# Designing a minibinder for a hemerythrin-like domain-containing protein

The target is a hemerythrin-like domain-containing protein from Micromonosporaceae.

Target sequence: MDSNSSEYARFLAYGTQLLEIHVDLRDMLADLREGVIPERDLATHCLAFCAAVTRHHTGEDTGVFPVLAELHPELRDFLAGLVRDHNQIAHLLGGVGKTARLLQQEDDPERVIRLQEQLNAVAAVLETHFIGEEKRLVAVLNALDPSVGLTGLTG

Starting binder sequence: MTKEERIKKVKELKKILEPIIKKHVEPEIFDALLDIGENNIMTAEPEDVEELRKSTIRQARRAVGENQ

Predicted starting complex, target first:
Amino acid sequence: MDSNSSEYARFLAYGTQLLEIHVDLRDMLADLREGVIPERDLATHCLAFCAAVTRHHTGEDTGVFPVLAELHPELRDFLAGLVRDHNQIAHLLGGVGKTARLLQQEDDPERVIRLQEQLNAVAAVLETHFIGEEKRLVAVLNALDPSVGLTGLTG
Amino acid sequence: MTKEERIKKVKELKKILEPIIKKHVEPEIFDALLDIGENNIMTAEPEDVEELRKSTIRQARRAVGENQ
């Protein structure tokens, strides 16, 4: 296969793409929780994290999971479960976003503490969701031919 | 792995998570962890069920400040 070598040389299998996006999201969340982000920038970085998770899950719900459900009907109940996870995560992220926006309006040490508590909760819920998804889908995604043209994993 | 065996694992998860939740004032977190953890146990390949159950418990403990 001597097509455009730069294009094919950079293609990652779809399951690897999922793992890499999850690493990126885990890293963003760790930075928020571990004091790496200056407090004056915390709210902005939290909002960017919420948007990144939302983009990832929206791409899954509208692109990746419908294609997987078509190709692998035996996964439909599992995929519906993942969509329910996304709704629960979206609810928690709504709380993070609200606290972050209030912190942008007025410095308040108690809001920083509240935001950290919310981020700890999101971390636990998100990790539980990620590992379940990864265990079930990475091998399936890696077995897909690149010509399937799956979009939405990266957002 | 049978459906009954998976249900037993979910009951074990609930029993362990319940005292952790009593330490936590935000029941929405427990509901999310339990719902996601249950779905993982009910749908995972048999060889992954115990790892997923343990991971849910570990995450619940980390959420309430028990970093074990």

All structures and binding outcomes here are computed predictions, not measurements.

## Isoleucine in place of Thr56

Q: Binder Thr56, in helix 3, rests against target Thr128. My budget covers only variants that improve on the parent, meaning the best design so far. Does isoleucine here qualify?

A: It doesn't; predicted binding is flat, so the starting design remains the parent. Ile56 only grazes Thr128, while binder Leu33 trades target Ala124 and Val125 for Thr128. Contacts seem to be rearranged without benefit.

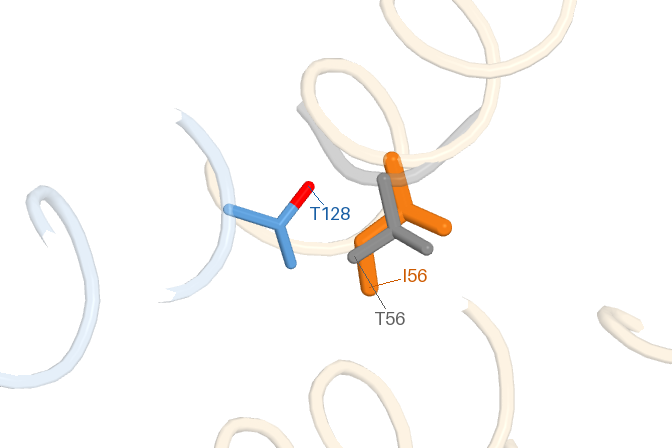
Isoleucine (orange) in place of Thr56 (gray), with target Thr128 (blue). Only one of the repeated predictions is pictured each time, with dashes for its possible hydrogen bonds; only those that persist from model to model count as bonds in the text.

## Alanine in place of Glu45

Q: Binder Glu45, in a loop, forms a salt bridge with target Arg136. I need a binder at least as good as the parent. Does the alanine variant clear that bar?

A: Yes, it matches the parent in predicted binding, without replacing it. Ala45 makes no lasting target contact, suggesting that the bridge is dispensable.

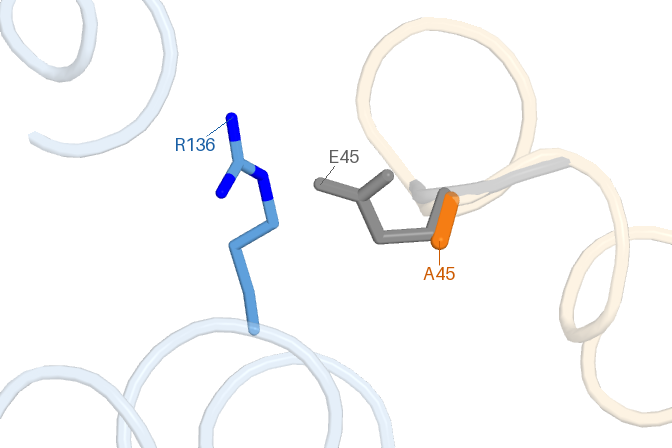
Alanine in place of Glu45, with target Arg136.

## Tyrosine in place of Glu51

Q: Binder Glu51, in helix 3, makes a salt bridge to target Lys135. What is the net effect of substituting tyrosine?

A: No net effect is predicted, and the parent stays. Tyr51 lies against target Ile131 and Lys135, binder Asp48 takes up the bridge, and binder Leu33 reaches target Thr128. These gains may offset the lost pairing.

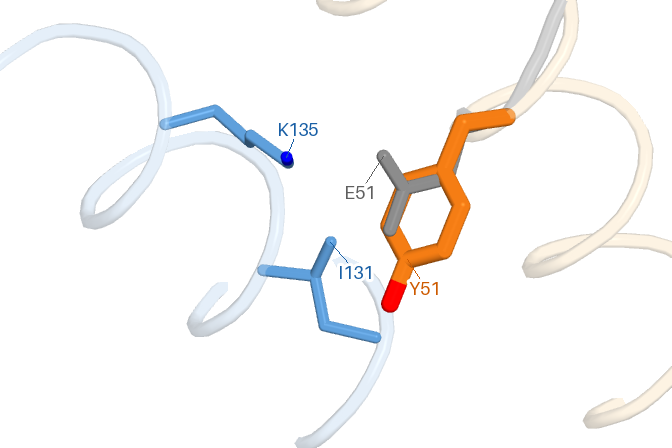
Tyrosine in place of Glu51, with target Ile131 and Lys135.

## Serine in place of Asn39

Q: Binder Asn39, in helix 2, brushes target Phe78, Gly81, Leu82 and Arg84. Does serine qualify as an improvement?

A: It doesn't; computed binding is level, so asparagine stays. Ser39 has no stable target contact, and binder Leu33 picks up target Thr128. Asparagine's light contacts probably contribute little.

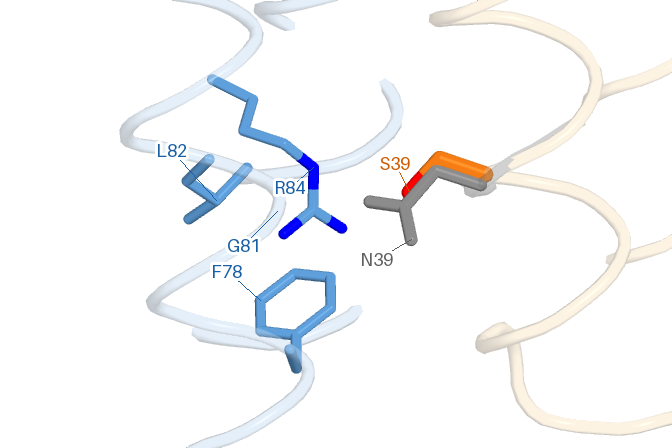
Serine in place of Asn39, with target Phe78, Gly81, Leu82 and Arg84.

## Glutamine in place of Ala63

Q: Binder Ala63, in helix 3, just reaches target Asn120 and Ala124. Is the glutamine variant at least as good as the parent?

A: Yes, it is a predicted match, though it is not carried forward. Gln63 meets target Ala121 and Ala124 and hydrogen-bonds to the Ala121 backbone. The cost of ordering and desolvating a flexible polar side chain may cancel the benefit.

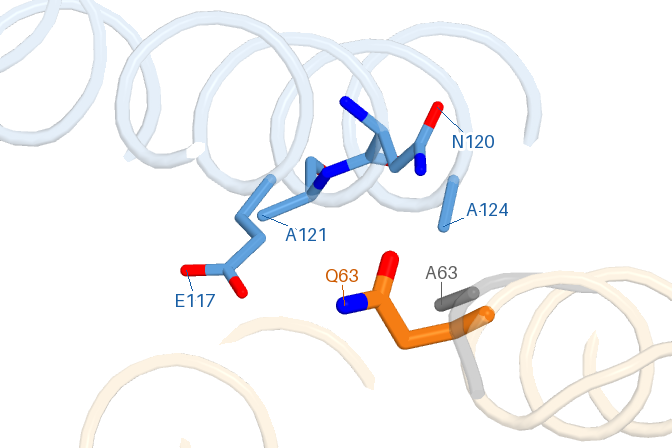
Glutamine in place of Ala63, with target Glu117, Asn120, Ala121 and Ala124.

## Arginine in place of Leu33

Q: Binder Leu33, in helix 2, sits against target Ala124 and Val125. What is the net effect of arginine here?

A: A large loss in predicted binding, so leucine stays. Arg33 keeps only the Val125 contact, although binder Glu28 and Leu52 gain packing against target His91 and Lys135, respectively. The likely problem is a long, charged side chain on a nonpolar patch that cannot balance its charge.

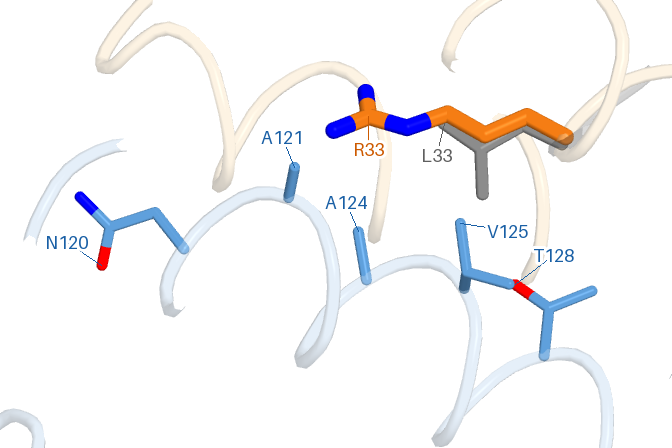
Arginine in place of Leu33, with target Asn120, Ala121, Ala124, Val125 and Thr128.

## Alanine in place of Glu51

Q: Binder Glu51 pairs its charge with target Lys135. If I can afford only improvements, does alanine qualify?

A: It doesn't; modelled binding is flat and the parent stands. Ala51 has no persistent target contact, but binder Asp48 bridges to Lys135 and binder Leu52 leans against that lysine. These neighbours appear to compensate.

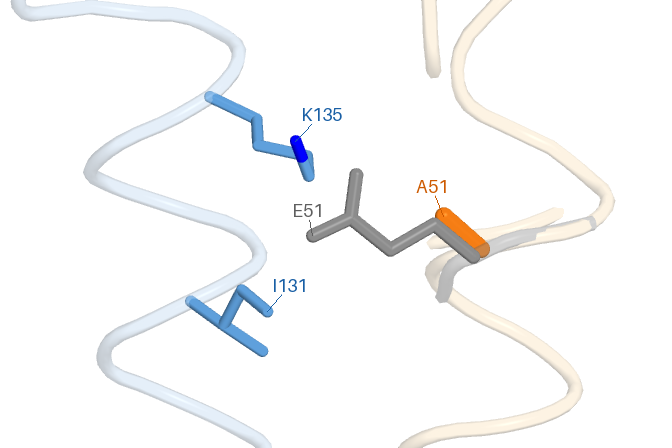
Alanine in place of Glu51, with target Ile131 and Lys135.

## Isoleucine in place of Ala32

Q: Binder Ala32, in helix 2, contacts target Gln88 and Val125. Does the isoleucine variant clear the bar set by the parent?

A: Yes, it draws level in the prediction, leaving the parent unchanged. Ile32 keeps both contacts and adds target Leu92. There seems to be room for more hydrophobic bulk, but little reward.

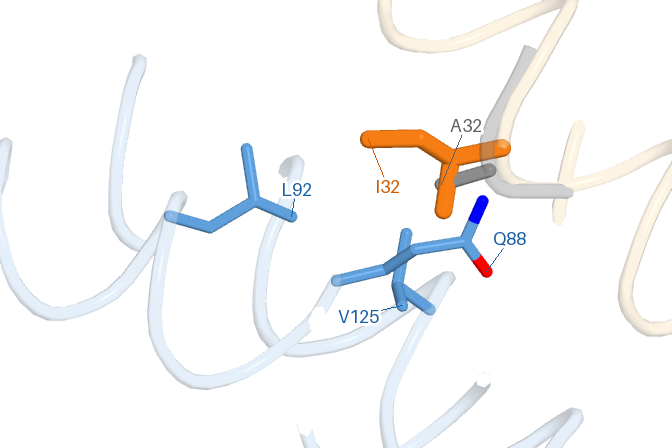
Isoleucine in place of Ala32, with target Gln88, Leu92 and Val125.

## Valine in place of Ala63

Q: Binder Ala63 lightly contacts target Asn120 and Ala124. What is the net effect of changing it to valine?

A: A net gain in predicted binding, and this variant becomes the parent. Val63 itself only skims target Asn120, Ala121 and Ala124. However, binder Glu66 gains a salt bridge to target Arg33 and contact with Asn120, while binder Asn67 meets target Glu117. A compact nonpolar side chain may help seat the binder's C-terminal end.

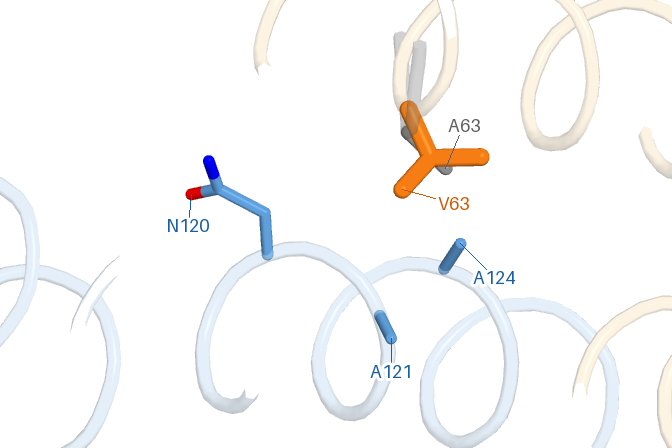
Valine in place of Ala63, with target Asn120, Ala121 and Ala124.

## Isoleucine in place of Thr56, revisited

Q: In the Val63 parent, binder Thr56 still rests against target Thr128. Does isoleucine now qualify as an improvement?

A: It doesn't; predicted binding is again flat, and threonine stays. Ile56 holds the same contact, so either branched side chain appears adequate.

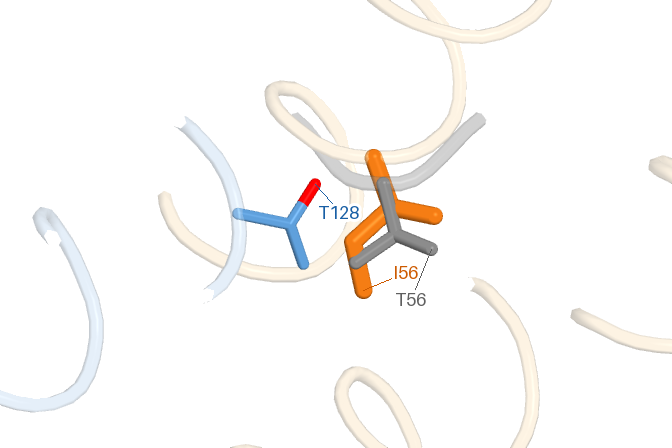
Isoleucine in place of Thr56, with target Thr128.

## Threonine in place of Glu51

Q: Binder Glu51 still bridges to target Lys135. Is the threonine variant at least as good as the parent?

A: Yes, computed binding is comparable, and the parent is kept. Thr51 scarcely reaches Lys135. Like tyrosine and alanine, it suggests that this position needs no charge.

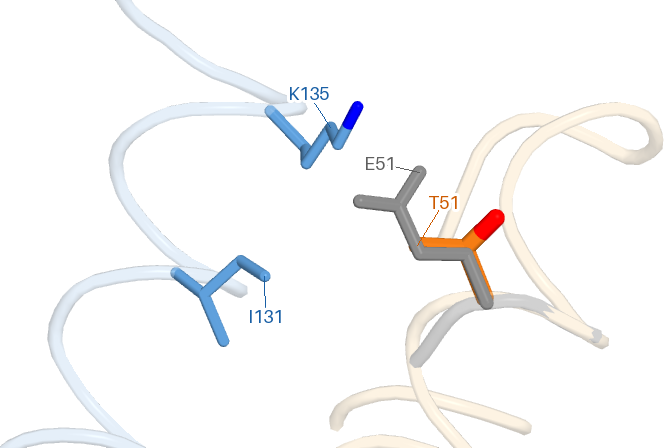
Threonine in place of Glu51, with target Ile131 and Lys135.

## Leucine in place of Asn40

Q: Binder Asn40, in helix 2, hydrogen-bonds to the backbone of target Thr128. What is the net effect of leucine here?

A: A net loss in predicted binding, so the substitution is dropped. Leu40 lies against target Gly132, and binder Thr43, Glu45 and Glu51 gain packing against target Asp77, Arg136 and Lys135, respectively. These apparently cannot replace the hydrogen bond, which leucine's side chain is unable to form.

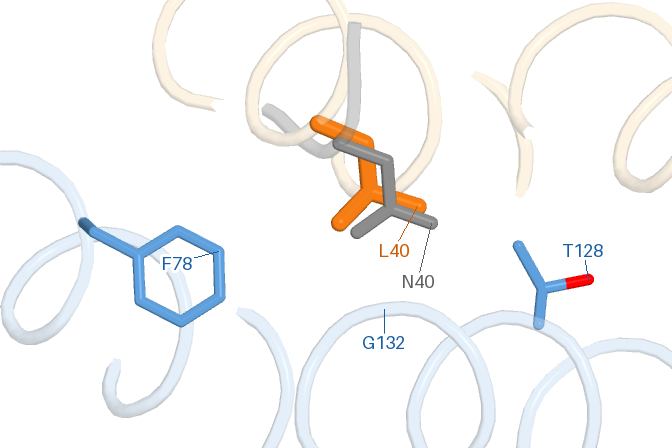
Leucine in place of Asn40, with target Phe78, Thr128 and Gly132.

## Lysine in place of Val63

Q: Binder Val63 grazes target Asn120, Ala121 and Ala124. On a budget reserved for improvements, does lysine qualify?

A: It doesn't; predicted binding goes down, and valine stays. Lys63 presses against Asn120 and Ala121, but binder Asn67 loses its contact with target Glu117 and its hydrogen bond to target Asn120. The long, charged side chain may unseat the binder's end.

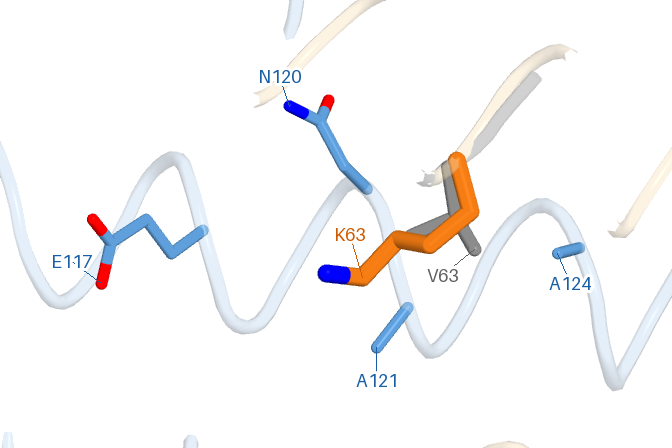
Lysine in place of Val63, with target Glu117, Asn120, Ala121 and Ala124.

## Tyrosine in place of Asp48

Q: Binder Asp48, in helix 3, sits against target Lys135. Does the tyrosine variant at least match the parent?

A: No, its modelled binding falls short, so aspartate stays. Tyr48 still touches Lys135, and removing a negative charge beside that lysine may be costly. Distant binder Asn67 also lets go of target Glu117 and Asn120, which the local contacts do not explain.

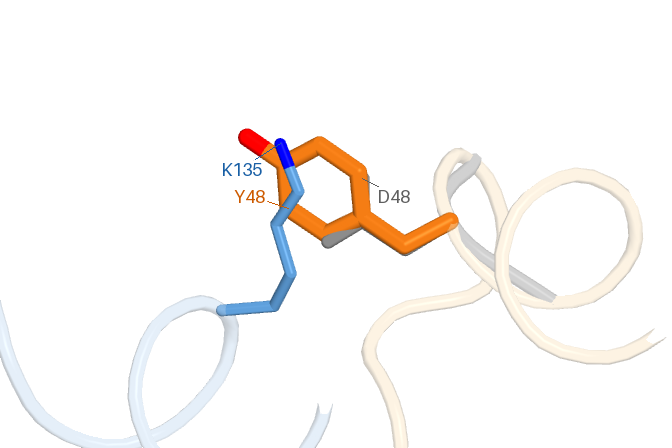
Tyrosine in place of Asp48, with target Lys135.

## Serine in place of Asn40

Q: Binder Asn40 makes a hydrogen bond to the target's Thr128 backbone. What is the net effect of substituting serine?

A: A net loss is predicted, and asparagine is retained. Ser40 merely brushes target Gly132. Though polar, serine is probably too short to make the backbone bond, which the leucine variant also lacks.

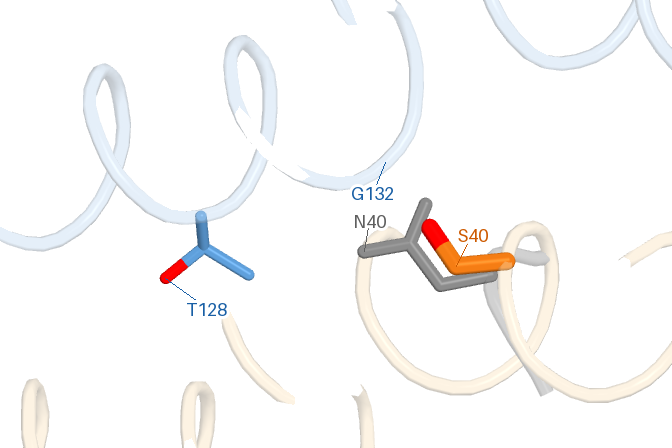
Serine in place of Asn40, with target Thr128 and Gly132.

## Serine in place of Gly37

Q: Binder Gly37, in helix 2, makes glancing contact with target Thr128. Does serine qualify as an improvement?

A: It qualifies; predicted binding goes up, and this variant becomes the parent. Ser37 still only grazes Thr128. Binder Glu26 and Glu45 lose their salt bridges to target Arg114 and Arg136, and binder Thr56 loses its packing against Thr128. The contacts do not explain the gain; replacing flexible glycine may steady the helix.

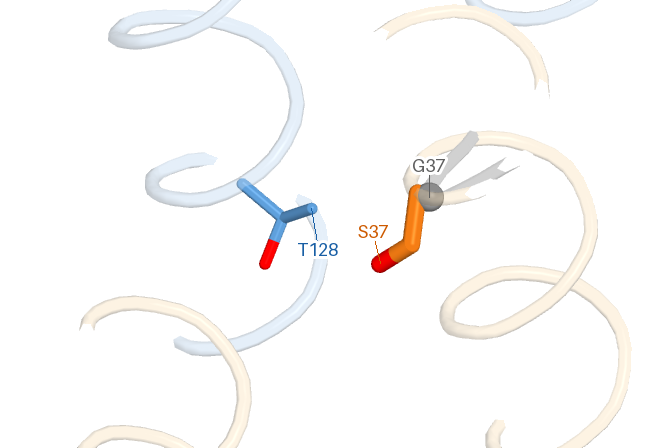
Serine in place of Gly37, with target Thr128.

## Serine in place of Gly37 with valine in place of Ala63

The best design carries these two substitutions and is predicted to bind better than the start, with a confidently modelled interface.

Final binder sequence: MTKEERIKKVKELKKILEPIIKKHVEPEIFDALLDISENNIMTAEPEDVEELRKSTIRQARRVVGENQ

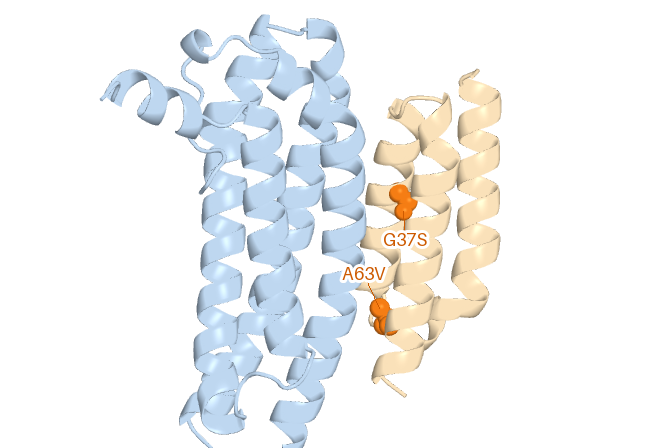
The final complex, with the target pale blue, the binder pale orange, and binder Ser37 and Val63 as orange spheres.

## What this target wants from a binder

In the models, helix 2 supplies a nonpolar face: binder Ile29, Ala32 and Leu33 cover target Leu92, Ala121, Ala124 and Val125, while binder Ile36 meets target Asp85, Thr128 and His129. Binder Glu28, Asp35 and Thr43 add hydrogen bonds to target His91, Gln88 and Arg136. From helix 3, binder Leu52 contacts target Ile131, and binder Gln59 contacts target Ala124 and Glu127. Of these binder positions, only 32 and 33 are tested by substitution.

The predictions favor a binder with leucine at 33, serine over glycine at 37, asparagine at 40 to reach the target backbone, and aspartate at 48 beside target Lys135. They also favor compact, nonpolar valine at 63, which comes with target contacts from binder Glu66 and Asn67.

Binder positions 32, 39, 45, 51 and 56 tolerate the substitutions tried without predicted gain, so an added contact alone is a poor guide. The predictions disfavor leucine or serine at 40, tyrosine at 48, lysine in place of Val63 and, most strongly, arginine at 33.